# A nanobody against T-cadherin, one substitution at a time

A leucine on a strand near the start of the T-cadherin chain sits in the middle of this site, with a proline two places to either side. Another strand adds an isoleucine, and nearby lies a polar patch with both acidic and basic side chains. The binder is a 118-residue nanobody, numbered sequentially along its chain rather than by an antibody scheme.

Target sequence: SILATPILIPENQRPPFPRSVGKVIRSEGTEGAKFRLSGKGVDQDPKGIFRINEISGDVSVTRPLDREAIANYELEVEVTDLSGKIIDGPVRLDISVID

Starting nanobody: QVQLVESGGGLVQPGGSLRLSCVDSRSITRPHVRNWYRQAPGKERELVAALVLGIRTNYADSVKGRFTISRDNAKNTVYLQMRDLKPEDTAVYYCNLQMPVGEEDSPWGQGTQVTVSS

Here is the predicted structure of the unmutated complex.
Amino acid sequence: SILATPILIPENQRPPFPRSVGKVIRSEGTEGAKFRLSGKGVDQDPKGIFRINEISGDVSVTRPLDREAIANYELEVEVTDLSGKIIDGPVRLDISVID
Amino acid sequence: QVQLVESGGGLVQPGGSLRLSCVDSRSITRPHVRNWYRQAPGKERELVAALVLGIRTNYADSVKGRFTISRDNAKNTVYLQMRDLKPEDTAVYYCNLQMPVGEEDSPWGQGTQVTVSS
């Protein structure tokens, strides 16, 4: 199973970037498997704002956030095997930008 | 430091209802998330429900449509209303207060036992 706790991030954070903002945990671990993150802010416009370390599950933000532009990111986390087949998830990862 | 105390658990038949309470030791006005987790014997703790910034809700797929998280600010209490309970819902239920990145979350309490059994 996948544990993806909501994340609250202050807007307008200062460097450095990327900056760790949370971690997704899989009870079975990721031996022979990879985390995958998707949604608006990742692989849909605006792209590349968040990313996940495919082994560790560390979630990072790549630039300062603007709450007035986008206040909430509703992302999905999946786990795939090495061939790309989904073996766990999807699970919602909710990221909210605060003032 | 805020302390949270869970209550309202008990023994209930399948299909029954319970309302869990999570009482804060003091009022919290800063941005936060209220979470309910559960842990069954021999299993990892799992996120059941979240109330984000007092307005947006998020639920585990296994409880959607059956559980509702809510808050009564006057009582410093967060509720988990559970309906249509199933044996799979048997667990110790915990609440926590989750703060923004860089701030410290609440410590875990003792939880409240929910047992769904015929």

Every structure here is computed, and every effect on binding comes from a calculation rather than an experiment.

In the starting model, all three of the nanobody's CDRs approach the target's hydrophobic surface around P6, L8 and I98. CDR2 also reaches the polar target residues N72, R92, D94 and S96. Each round makes one substitution in the baseline, the best design up to that point.

## Round 1: R56->E

The binder's R56, in CDR2, hydrogen-bonds to the target's N72 and S96, rests against N72 and forms a salt bridge with D94. With glutamate here, the nanobody is far less likely to bind, by the model. E56 finds a salt bridge with the target's R92, but it also brings negative charge close to E74 and D94. That repulsion, along with the loss of arginine's bonds, probably outweighs the new pairing.

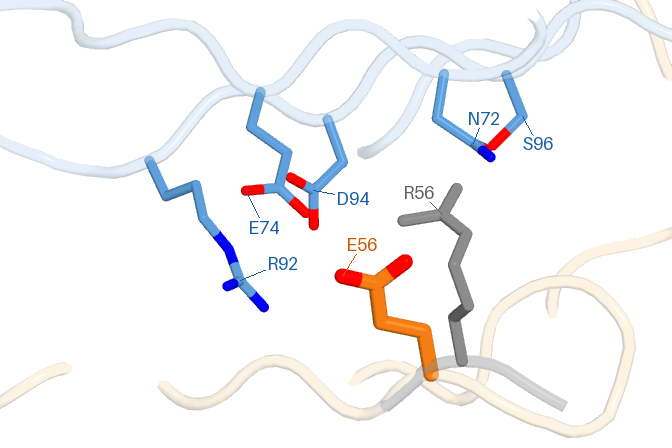
R56->E beside target N72, E74, R92, D94 and S96, with the old side chain in gray, the new one in orange and the target's residues in blue. These views use one predicted model apiece and draw its polar contacts as dashes; a bond that most other predictions lack is treated as absent in the text.

## Round 2: P100->Y

In CDR3, the binder's P100 lies against the target's L8 and I98. The model rates the tyrosine variant much less likely to bind and cannot place it with confidence. There are no reliable new contacts to read, but a large aromatic ring may not fit where the compact proline sits.

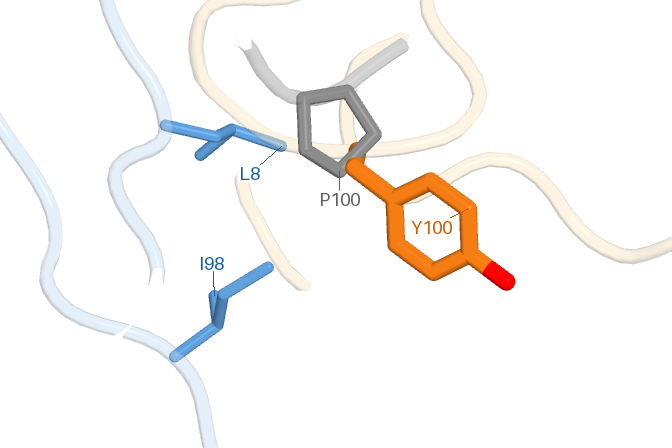
P100->Y laid onto the earlier design's pose, with target L8 and I98.

## Round 3: Q98->Y

The binder's Q98, also in CDR3, hydrogen-bonds to the backbone of the target's P6. Tyrosine makes binding far less likely in the model, and the pose becomes uncertain. Glutamine's flexible amide can reach a backbone group that a rigid ring presumably cannot meet in the same way.

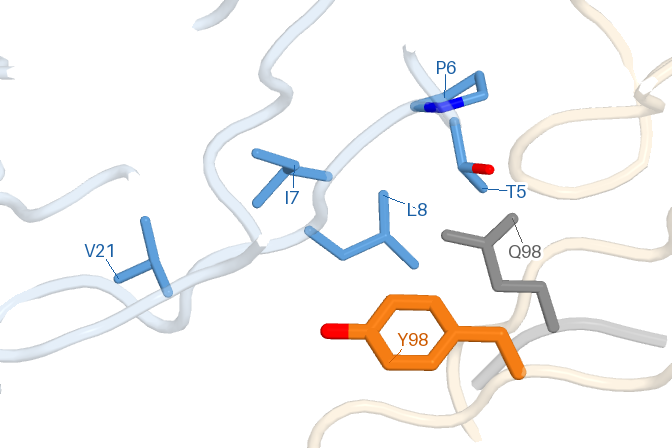
Q98->Y with target T5, P6, I7, L8 and V21.

## Round 4: P31->V

The binder's P31, in CDR1, leans on the target's I98. Valine is similar in size and also hydrophobic, yet the predicted likelihood of binding falls sharply. No dependable pose emerges, so the contacts offer no explanation.

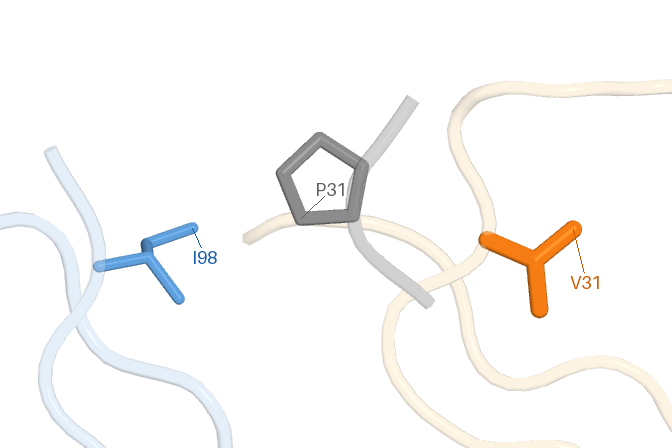
P31->V superimposed on the earlier design's pose, next to target I98.

## Round 5: P31->W

Tryptophan now replaces the same proline against the target's I98. This design is less likely to bind, by the model. W31 still touches I98, but over in CDR2 the binder's R56 loses its hydrogen bond and packing with the target's N72. The bulky ring may shift the nanobody enough to disturb another part of the interface.

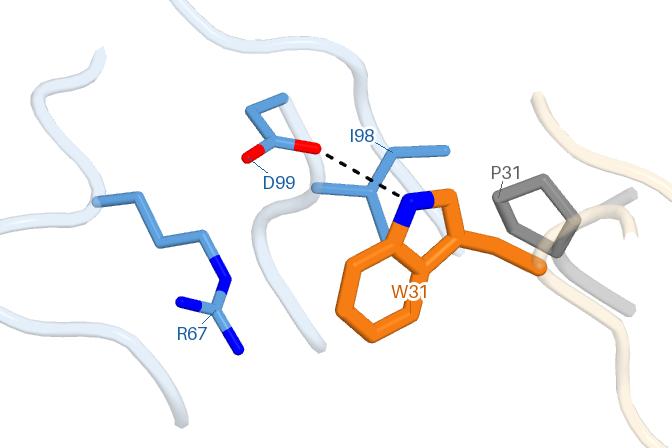
P31->W with target R67, I98 and D99.

## Round 6: P100->I

Isoleucine takes the place of the CDR3 proline that contacts the target's L8 and I98. By the model, the nanobody is about as likely to bind as before. I100 keeps both contacts and reaches the target's P10 too. The proline ring is apparently dispensable if an aliphatic side chain covers the same surface, though the added contact brings no clear gain. The baseline keeps proline.

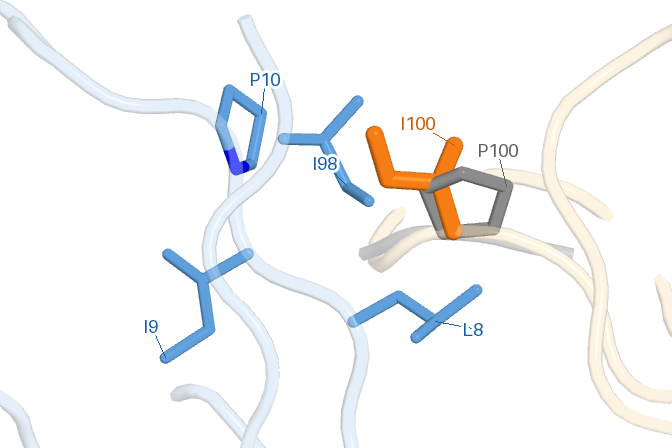
P100->I with target L8, I9, P10 and I98.

## Round 7: H32->N

The binder's H32, in CDR1, only grazes the target's L8. Asparagine leaves the modelled likelihood of binding essentially unchanged. N32 is just as marginal to L8, which suggests that neither side chain contributes much. Histidine stays.

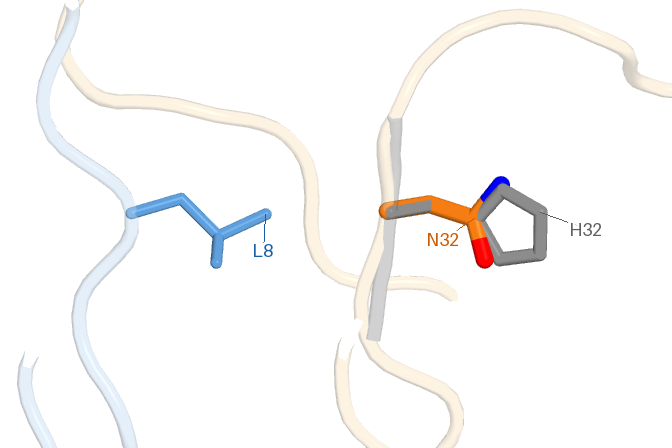
H32->N near target L8.

## Round 8: P100->T

Here threonine replaces the binder's P100 against the target's L8 and I98. The model finds this variant much less likely to bind and settles on no convincing pose. Threonine branches at the same carbon as isoleucine, but it is shorter and carries a hydroxyl. The contrast suggests that this spot needs a nonpolar surface as well as a modest size.

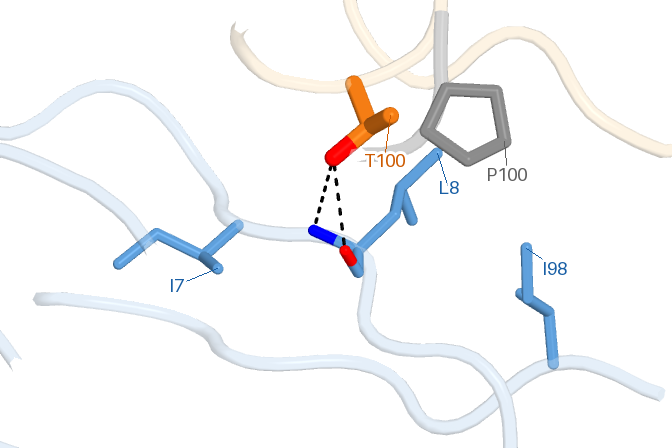
P100->T with target I7, L8 and I98.

## Round 9: Q98->W

Tryptophan is tried in place of the glutamine that bonds to the backbone of the target's P6. Binding becomes less likely, according to the model. W98 lies against the target's T5, and the hydrogen bond is gone. Packing seems a poor exchange for that polar contact, although the contacts do not show why tryptophan costs less than tyrosine.

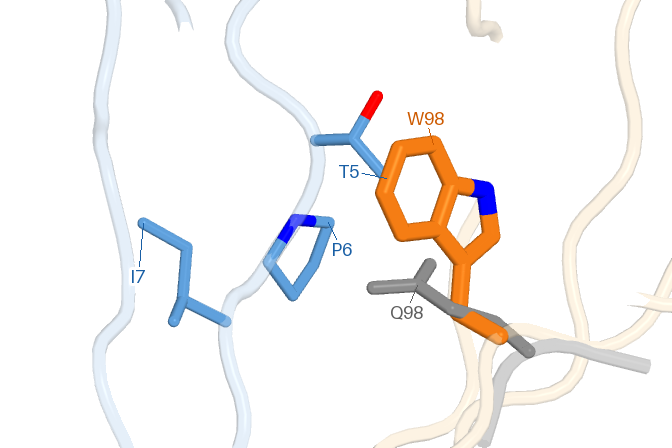
Q98->W with target T5, P6 and I7.

## Round 10: P100->F

Phenylalanine goes into the proline's place beside the target's L8 and I98. The result is far less likely to bind, by the model, with no trustworthy placement on the target. Since phenylalanine lacks tyrosine's hydroxyl and fares similarly, the size and shape of the ring are the likelier problem for both.

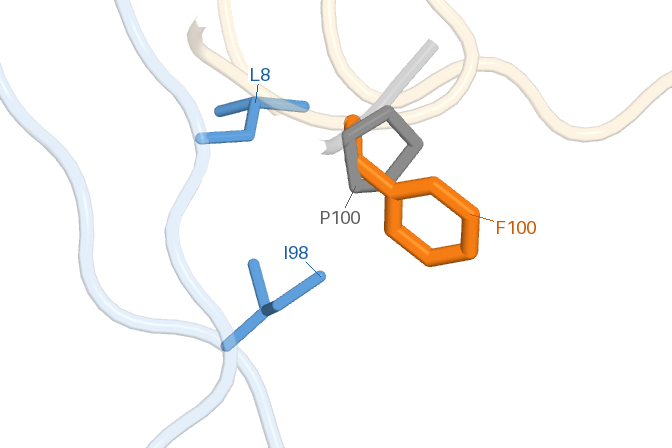
P100->F laid over the earlier design's pose, with target L8 and I98.

## Round 11: N35->D

The binder's N35, in CDR1, makes only glancing contact with the target's T5 and P6. With aspartate, the model considers binding much less likely and leaves the pose unresolved. So slight a contact does not explain the drop. One possibility is that the new charge is partly shielded from water with no positive partner to offset it.

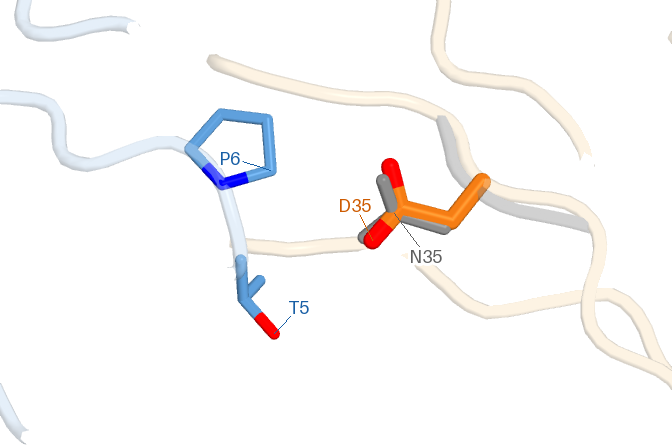
N35->D placed on the earlier design's pose, near target T5 and P6.

## Round 12: V52->I

The binder's V52, in CDR2, sits against the target's P6. With isoleucine, the nanobody is more likely to bind, by the model. I52 now packs against the target's D94. The extra carbon probably fills a little space between the proline and the strand carrying D94, while keeping valine's branched, nonpolar character. This design becomes the baseline.

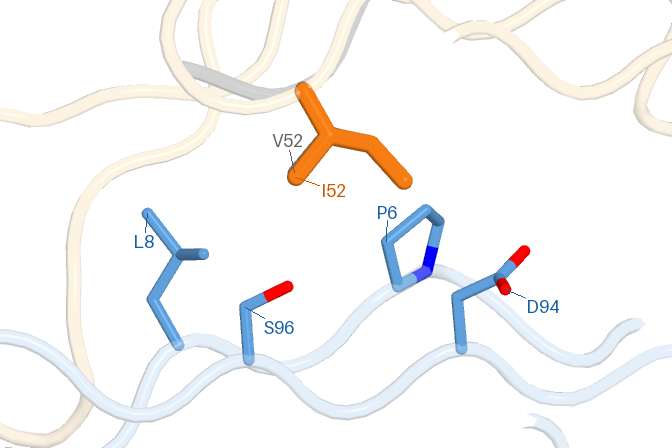
V52->I with target P6, L8, D94 and S96.

## Round 13: I52->R

Arginine replaces the newly installed I52, which packs against the target's D94. The modelled likelihood of binding drops steeply, and no pose is well supported. An acidic neighbour might seem to invite arginine, but a salt bridge needs room and suitable geometry. This position appears to suit a compact hydrophobe better than a long, charged chain.

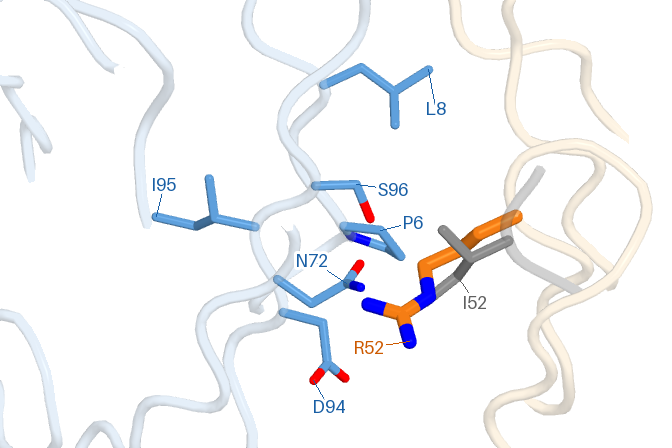
I52->R with target P6, L8, N72, D94, I95 and S96.

## Round 14: P100->F

Phenylalanine is tested at position 100 again, now alongside I52, with the baseline's proline still touching the target's L8 and I98. The model judges it far less likely to bind and, as before, cannot position it reliably. The change in CDR2 apparently does nothing to accommodate a ring in CDR3.

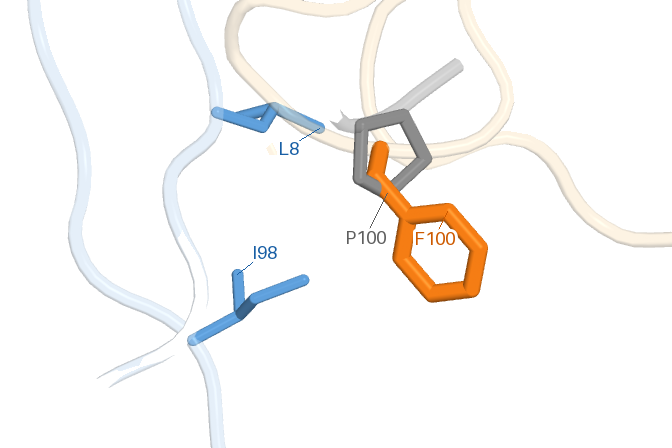
P100->F overlaid on the earlier design's pose, beside target L8 and I98.

## Round 15: P31->Y

Tyrosine replaces the CDR1 proline that rests on the target's I98. This variant is about as likely to bind as the baseline, by the model. Y31 preserves the I98 contact, so a ring can be accommodated here, at least alongside I52. Size alone cannot explain why valine and tryptophan fared worse on the earlier baseline. Proline is retained.

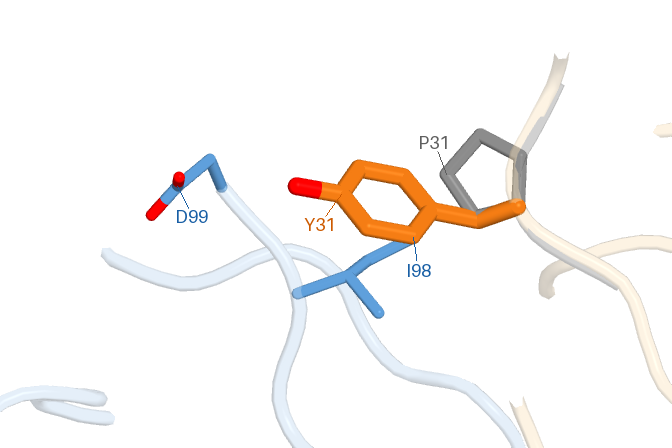
P31->Y with target I98 and D99.

## Round 16: R56->K

In the current baseline, the binder's R56 hydrogen-bonds to and packs against the target's N72, and forms a salt bridge with E74. Lysine makes binding neither clearly more nor less likely in the model. K56 gives up N72 but lies along E74 and pairs with both E74 and D94. Taken with the glutamate result, this suggests that positive charge matters more than arginine's particular hydrogen bonds. The baseline keeps arginine.

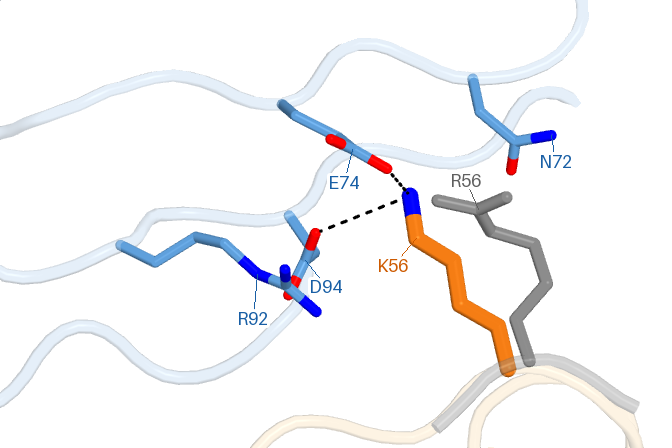
R56->K with target N72, E74, R92 and D94.

## Round 17: V101->I

The binder's V101, in CDR3, makes a backbone-to-backbone hydrogen bond with the target's L8, while its side chain touches V21. The model finds the isoleucine variant more likely to bind. I101 keeps both interactions and extends onto the target's I9 and P10. The gain plausibly comes from covering more hydrophobic surface without disturbing the backbone pairing. I101 joins I52 in the baseline.

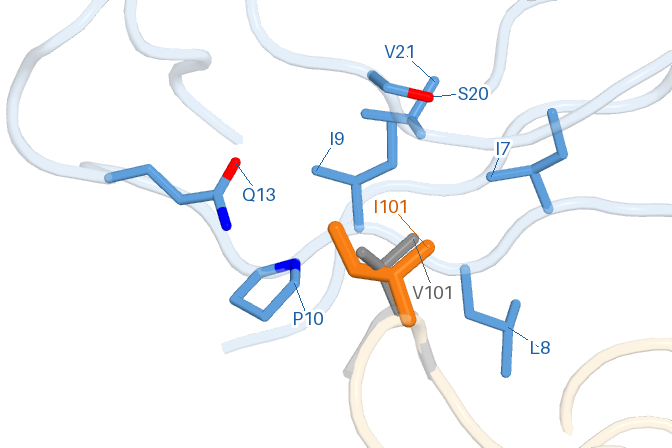
V101->I with target I7, L8, I9, P10, Q13, S20 and V21.

## Round 18: T57->D

The binder's T57, in CDR2, hydrogen-bonds through its backbone to the target's R92. With aspartate, the design is less likely to bind, by the model. D57 makes no consistent contact with the target, despite the nearby arginine. Threonine's branched side chain may help hold the backbone in position, which would explain how changing a side chain costs a backbone bond.

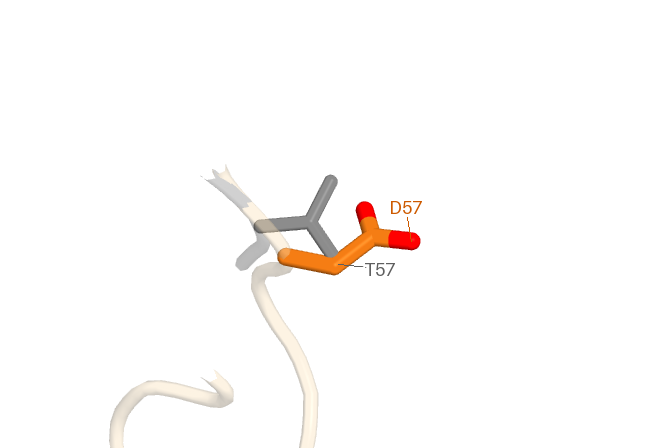
T57->D, with no target residue close enough to be drawn.

## Round 19: L53->N

The binder's L53, in CDR2, nestles against the target's L8 and I98. Asparagine leaves the nanobody less likely to bind in the model. N53 loses L8 and only brushes I98. A polar amide of roughly leucine's size is probably a poor partner for these aliphatic side chains, and leucine stays.

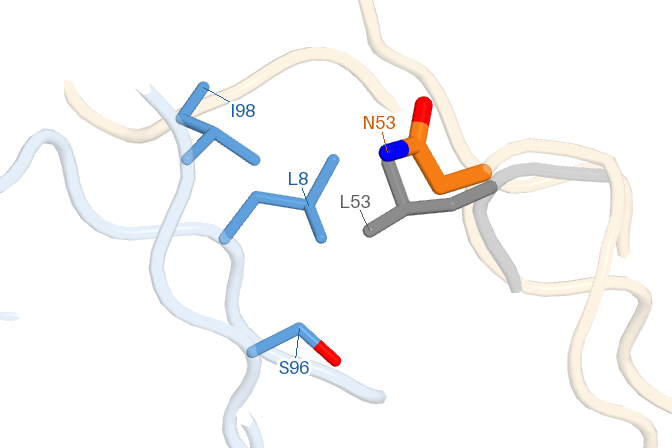
L53->N with target L8, S96 and I98.

## The resulting design

The best design carries V52->I and V101->I. By the model it is more likely to bind than the starting nanobody, though its predicted interface is only moderately confident.

Final nanobody: QVQLVESGGGLVQPGGSLRLSCVDSRSITRPHVRNWYRQAPGKERELVAALILGIRTNYADSVKGRFTISRDNAKNTVYLQMRDLKPEDTAVYYCNLQMPIGEEDSPWGQGTQVTVSS

In this model, I52 touches both P6 and D94 of the target. The binder's R56 bonds to N72 and S96 and pairs with E74 and D94, although it also lies near the like charge of R92. The binder's N58 hydrogen-bonds to R92 and D94. From the framework, Y37 hydrogen-bonds to the target's T5 and E44 rests against S27.

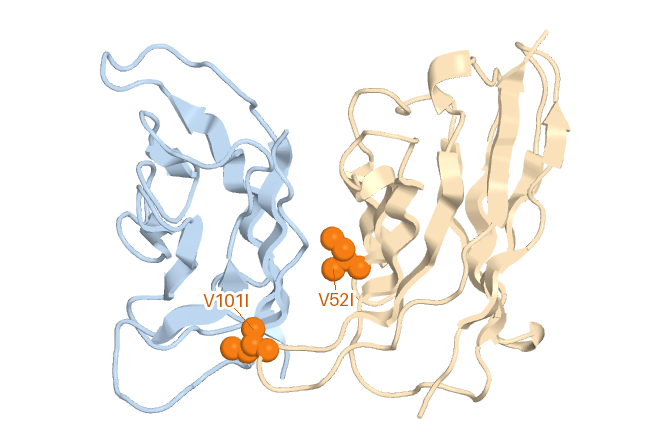
The whole final complex, with the target in pale blue, the binder in pale orange and the side chains that differ from the start as orange spheres.

## What this target wants from a binder

The predictions favor close aliphatic packing around the target's P6, L8 and I98. The binder supplies it with leucine at 53 and proline or isoleucine at 100, along with V33, which was never varied. Proline or tyrosine can cover I98 from position 31. At 52 and 101, isoleucine is preferred to valine, apparently because it reaches a little further, to the target's D94 in one case and I9 and P10 in the other.

Around that packing, the predictions favor keeping the polar anchors: glutamine at 98 for the backbone of the target's P6, the backbone of 101 paired with L8, and threonine at 57 with its backbone bond to R92. Position 56 wants arginine or lysine facing the target's E74 and D94.

The model disfavors aromatic rings at binder positions 98 and 100, the polar replacements tried at 53 and 100, valine or tryptophan at 31, arginine at 52, and negative charge at 35, 56 or 57. An opposite charge nearby on the target is not enough to justify a charged side chain, and the predicted gains here come from small extensions of hydrophobic contacts already in place.